Our target is a bacterial DNA-binding protein, or possibly one domain of it.

Target sequence: MLNAFRNYNRSNLLEVPKIKDLIYEIRGEQVMLDSDLALAYEVETRRINEAVARNKNKFPERFSWILTEDDLLNLRSQFATSSLKNNYGGRRYDIRVFTEQGVAMLATILKSKTAIEISIHIMDAFVTM

The site combines a helical stretch, running from Arg46 to Lys56, with a patch around Thr68 and a loop from Arg91 to Asp94. We approach it with an antibody Fv.

Starting design: VH: QVQLTESGPGLVAPSQSLSITCTVSGFSLSSYAMHWVRQPPGKGLEWLVVIPALGQTDYNSALKSRLSISKDNSKSQVFLKMNSLQTDDTAMYYCARGELMDYWGQGTTLTVSS VL: DIELTQSPATLSVTPGDSVSLSCRASQSIDSYLHWYQQKSHESPRLLIKYADTLESGIPSRFSGSGSGTDFTLSINSVETEDFGMYFCQQDDSDQLTFGGGTKLEIK

Antibody residues carry H: or L: for the heavy or light chain, numbered sequentially along each. Residues without a prefix belong to the target. Every structure and outcome here is computed rather than measured, so real binding may differ.

## Design 1

We begin with H:S31I and L:Y50H. H:Ser31, in CDR-H1, grazes the Thr68 patch, while L:Tyr50, in CDR-L2, rests on Glu50 and Ala53. Computed binding goes down sharply. No reliable pose emerges, and we cannot tell which swap is responsible.

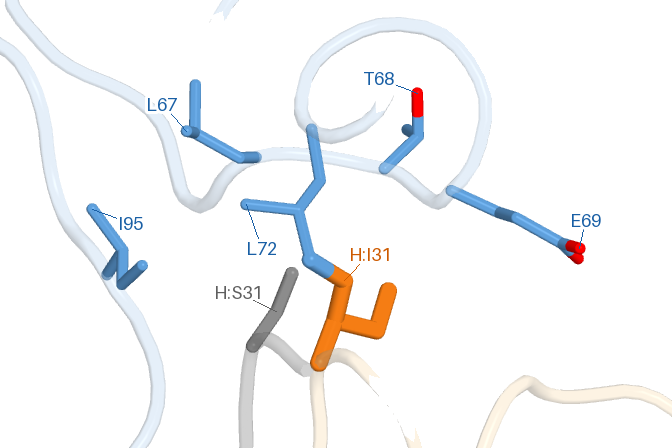
H:S31I near Leu67, Thr68 and Leu72, with the old side chain gray, the new one orange and the target blue. The close-ups each come from a single predicted structure, whose polar contacts are dashed; the text goes by what most predictions agree on, which may be fewer bonds.

## Design 2

Next come H:S28Q and H:S31E, replacing CDR-H1 serines that brush Glu69 and the Thr68 patch. This ranks far worse than the start. The pose is uncertain, though a glutamate may be unwelcome near this acidic stretch.

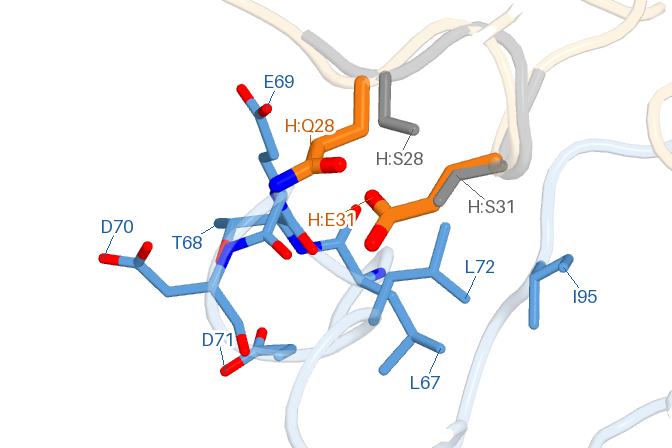
H:S28Q and H:S31E laid onto the earlier pose, near Thr68, Glu69 and Asp71.

## Design 3

H:Y32F and L:Y50F each remove a hydroxyl, from tyrosines lying against Ile66 and Asp94, and against Glu50 and Ala53, respectively. The pair is predicted to be deleterious. With no dependable pose, we can only suspect that at least one hydroxyl matters.

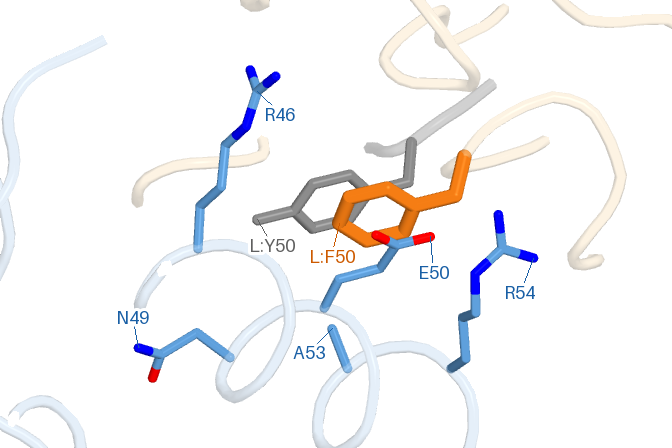
L:Y50F beside Glu50 and Ala53.

## Design 4

H:S31K and H:A53E put charges where serine skims the Thr68 patch and a CDR-H2 alanine skims Tyr93. Computed binding goes down steeply. The model finds no convincing arrangement; perhaps these long side chains lack room.

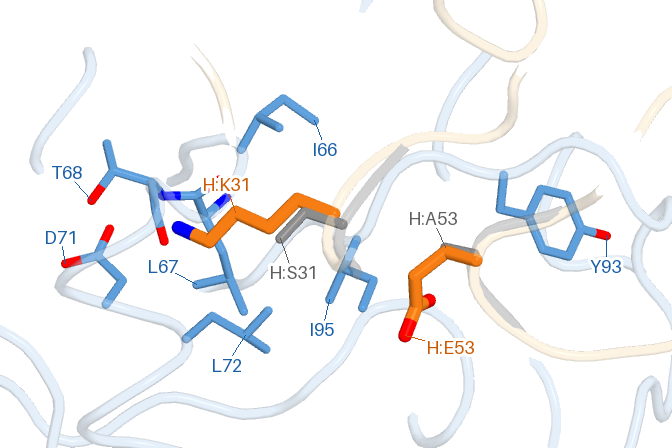
H:S31K and H:A53E laid onto the earlier pose, near Thr68 and Tyr93.

## Design 5

In CDR-L2, L:Y50N replaces the ring on Glu50 and Ala53, and L:T53W enlarges a threonine just reaching Ala53 and Arg54. The design ranks much worse. Its pose is unresolved, and either lost packing or added bulk could be the cause.

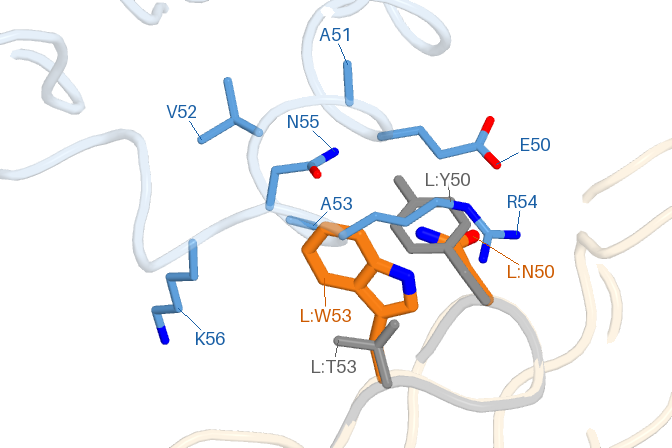
L:Y50N and L:T53W laid onto the earlier pose, by Glu50, Ala53 and Arg54.

## Design 6

L:Y50K alone trades that same ring on Glu50 and Ala53 for a positive charge. It is predicted to be strongly deleterious, and no trustworthy pose remains. Lysine might have paired with Glu50, but this spot, flanked by arginines, seems to prefer a broad ring.

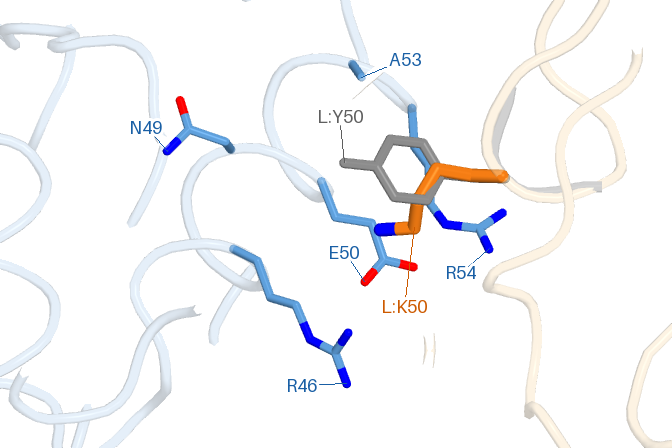
L:Y50K laid onto the earlier pose, among Arg46, Glu50, Ala53 and Arg54.

## Design 7

Now we combine L:Y32V with L:Y50I. L:Tyr32, in CDR-L1, lies against Arg46 and Arg47 and hydrogen-bonds to Arg47 and Glu50; L:Tyr50 covers Glu50 and Ala53. Computed binding goes down a long way, leaving the start as the current lead. There is no firm pose, but branched side chains probably cover this helix poorly.

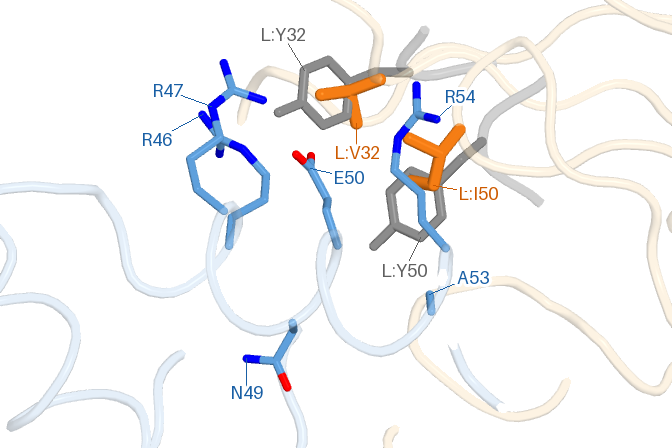
L:Y32V and L:Y50I facing Arg46, Arg47, Glu50 and Ala53.

## Design 8

H:V50L lengthens a CDR-H2 valine that grazes Arg92, and L:Y32W replaces the tyrosine on Arg46, Arg47 and Glu50. This ranks better and becomes the current lead.

H:Leu50 packs against Tyr93. L:Trp32 gives up the hydrogen bonds but spreads over all three helix residues. Elsewhere, H:Ser31 meets Leu67, and H:Glu99 gains a backbone hydrogen bond with Asp94. Broader packing plausibly helps, since an indole suits arginine side chains, though the two swaps are not tested separately.

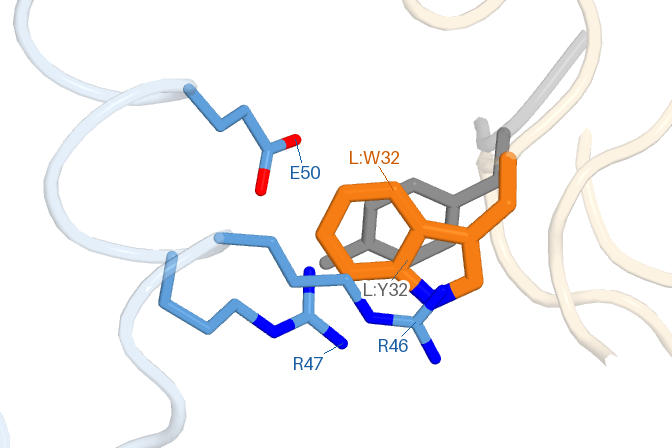
L:Y32W against Arg46, Arg47 and Glu50.

## Design 9

H:P52G and H:L54I alter CDR-H2, where the proline now rests on Tyr93 and the leucine on Arg92. Computed binding goes up, and we keep both.

The pose shifts. H:Gly52 only brushes Asp94, while H:Ile54 lands on Thr68, Glu69 and Leu72. H:Gln56 and the backbone of H:Ala53 hydrogen-bond to Asp94, and H:Ser30 meets Thr68, as H:Ser28 and H:Ser31 lose their hold on Glu69 and Leu67. Glycine may free the loop to settle around Asp94, but the credit belongs to the pair.

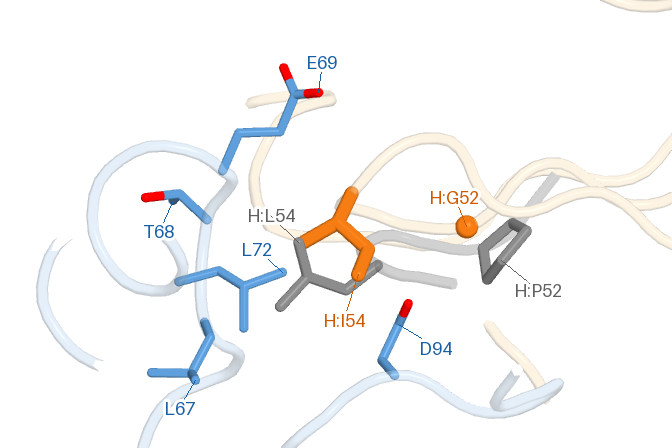
H:P52G and H:L54I near Thr68, Glu69, Leu72 and Asp94, with the old binder laid onto the new pose.

## Design 10

H:A33T changes a CDR-H1 alanine in faint contact with Asp94. The swap is predicted to be beneficial and joins the current lead. Threonine hydrogen-bonds to Asp94 through both backbone and side chain. A small hydroxyl donor suits a carboxylate, which likely explains this single-swap gain.

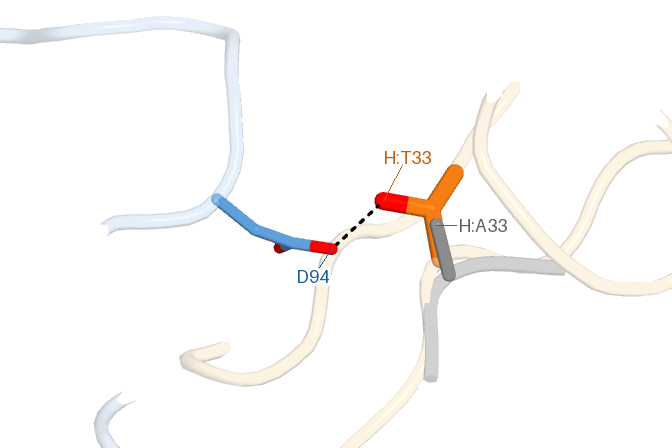
H:A33T next to Asp94.

## Design 11

Here we try L:Y50F with L:T53I. The tyrosine now covers Glu50, Ala53 and Arg54, with a backbone hydrogen bond to Arg54; the threonine both touches and hydrogen-bonds to Arg54. The result ranks worse.

Phenylalanine keeps only Glu50 and Ala53, and isoleucine only packs on Arg54. L:Leu96 reaches Arg92, but L:Lys49 loses its bond to the Ala53 backbone. Stripping polar partners from Arg54 may be the cost.

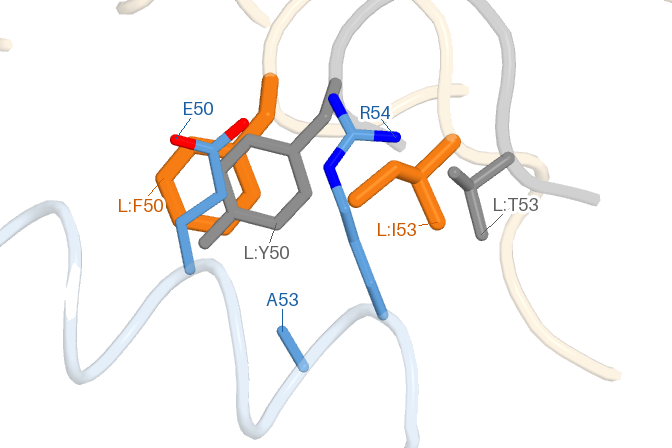
L:Y50F and L:T53I by Glu50, Ala53 and Arg54.

## Design 12

H:L50K replaces the leucine now lying on Arg92, and L:Y50N the tyrosine spanning Glu50, Ala53 and Arg54. Computed binding goes down heavily. No credible pose survives; lysine could repel Arg92, and asparagine again removes the ring.

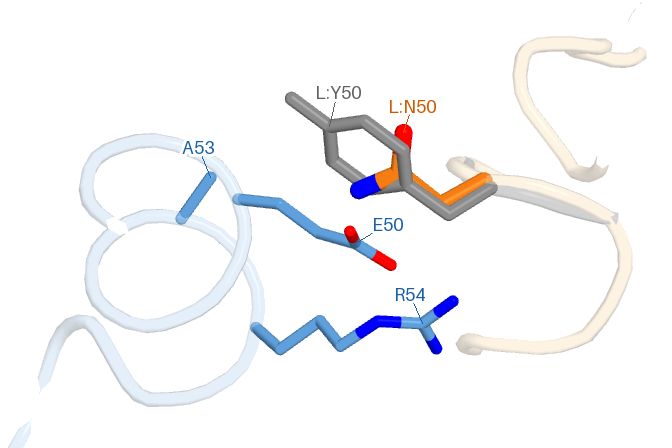
L:Y50N laid onto the earlier pose, by Glu50, Ala53 and Arg54.

## Design 13

L:S31T changes a CDR-L1 serine that skims Arg47, Glu50 and Arg54, while L:T53D replaces the threonine bonded to Arg54. This ranks better, and both enter the current lead.

L:Thr31 hydrogen-bonds to Arg47. L:Asp53 lies against Arg54 without a salt bridge. L:Lys49 trades its hydrogen bond to Ala53 for packing, and L:Tyr50 stops packing on Arg54. The new bond, or extra negative charge near the arginines, may outweigh those losses.

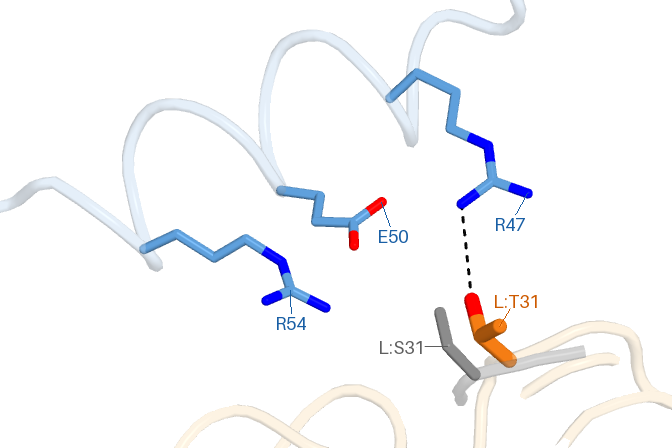
L:S31T near Arg47, Glu50 and Arg54.

## Design 14

H:S31G trims a serine that now just brushes Ile66 and Thr68. It is predicted to be neutral, so the current lead stands. Glycine makes the same faint contacts, suggesting that this side chain contributes little in the present pose.

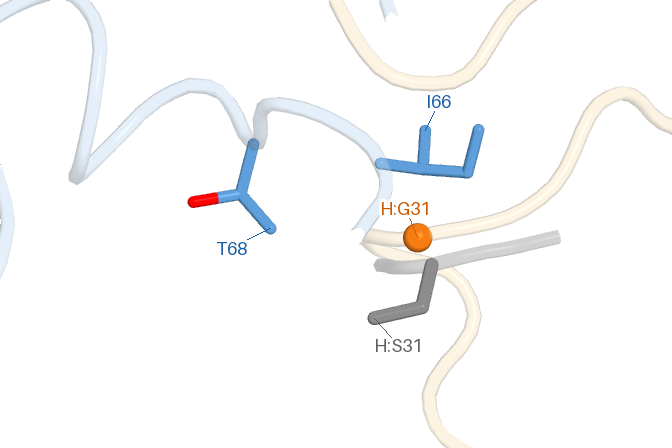
H:S31G near Ile66 and Thr68.

## Design 15

H:L50F replaces the leucine on Arg92, and H:L100P a CDR-H3 leucine grazing Ala53. Computed binding goes down.

Phenylalanine still meets Arg92, while proline makes no lasting contact. H:Asp102 gains a salt bridge to Lys56, but H:Thr33 and H:Glu99 lose hydrogen bonds with Asp94 that involve backbone. Either swap might disturb that network.

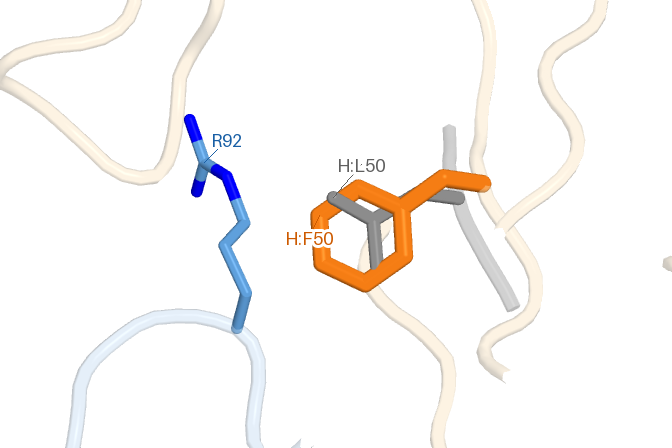
H:L50F against Arg92.

## Design 16

H:L100V shortens the leucine grazing Ala53, and L:D52E lengthens a CDR-L2 aspartate salt-bridged to Arg54. The design ranks worse. Glutamate keeps the bridge, valine loses steady contact, and L:Tyr50 packs on Arg54 again. These contacts do not clearly explain the drop.

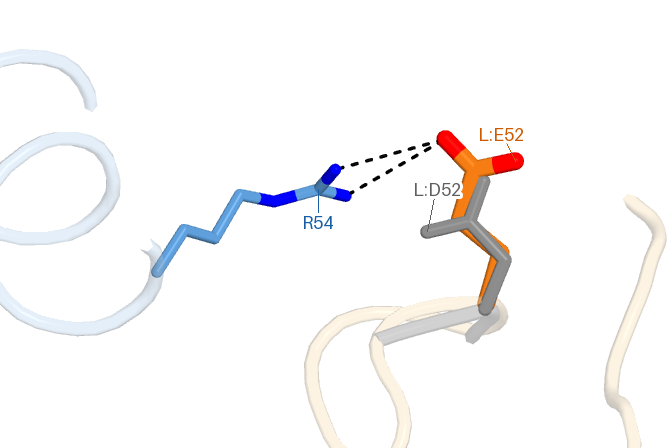
L:D52E beside Arg54.

## The resulting antibody

The best overall is design 13, which ranks far better than the start and has a confidently predicted interface. It carries H:A33T, H:V50L, H:P52G, H:L54I, L:S31T, L:Y32W and L:T53D.

Final design: VH: QVQLTESGPGLVAPSQSLSITCTVSGFSLSSYTMHWVRQPPGKGLEWLVLIGAIGQTDYNSALKSRLSISKDNSKSQVFLKMNSLQTDDTAMYYCARGELMDYWGQGTTLTVSS VL: DIELTQSPATLSVTPGDSVSLSCRASQSIDTWLHWYQQKSHESPRLLIKYADDLESGIPSRFSGSGSGTDFTLSINSVETEDFGMYFCQQDDSDQLTFGGGTKLEIK

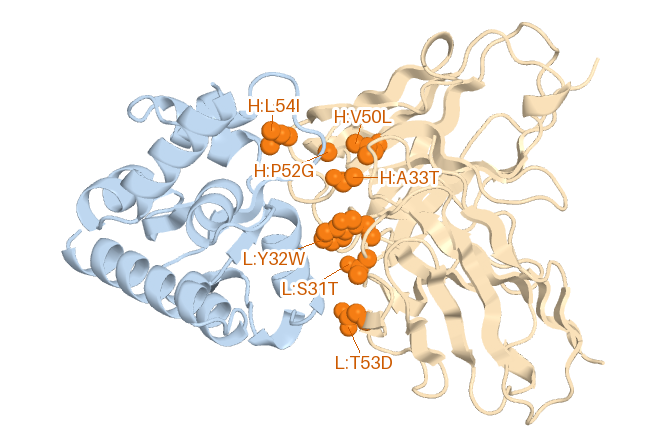
The final complex, with the target pale blue, the binder pale orange and side chains changed from the start as orange spheres.

## What this target wants

On the helix, the predictions favor aromatic cover surrounded by acids and small polar groups. L:Trp32 spans Arg46, Arg47 and Glu50, and L:Tyr50 covers Glu50 and Ala53. L:Asp91, L:Asp30 and L:Asp52 pair with Arg46, Arg47 and Arg54, respectively, supported by L:Thr31 and L:Asp53.

At the target's loop, they favor hydrogen bonds to Asp94, from H:Thr33, H:Gln56 and the H:Ala53 backbone. Arg92 takes packing from H:Leu50 and a salt bridge from L:Asp94. Glycine at H:52 goes with an isoleucine at H:54 resting on Thr68 and Glu69.

They argue against replacing L:Tyr50, since every design doing so ranks worse, although only lysine is tested alone. With less certainty, because those swaps come in pairs, they also discourage large residues at H:31, lysine or phenylalanine at H:50, and changes to H:Leu100.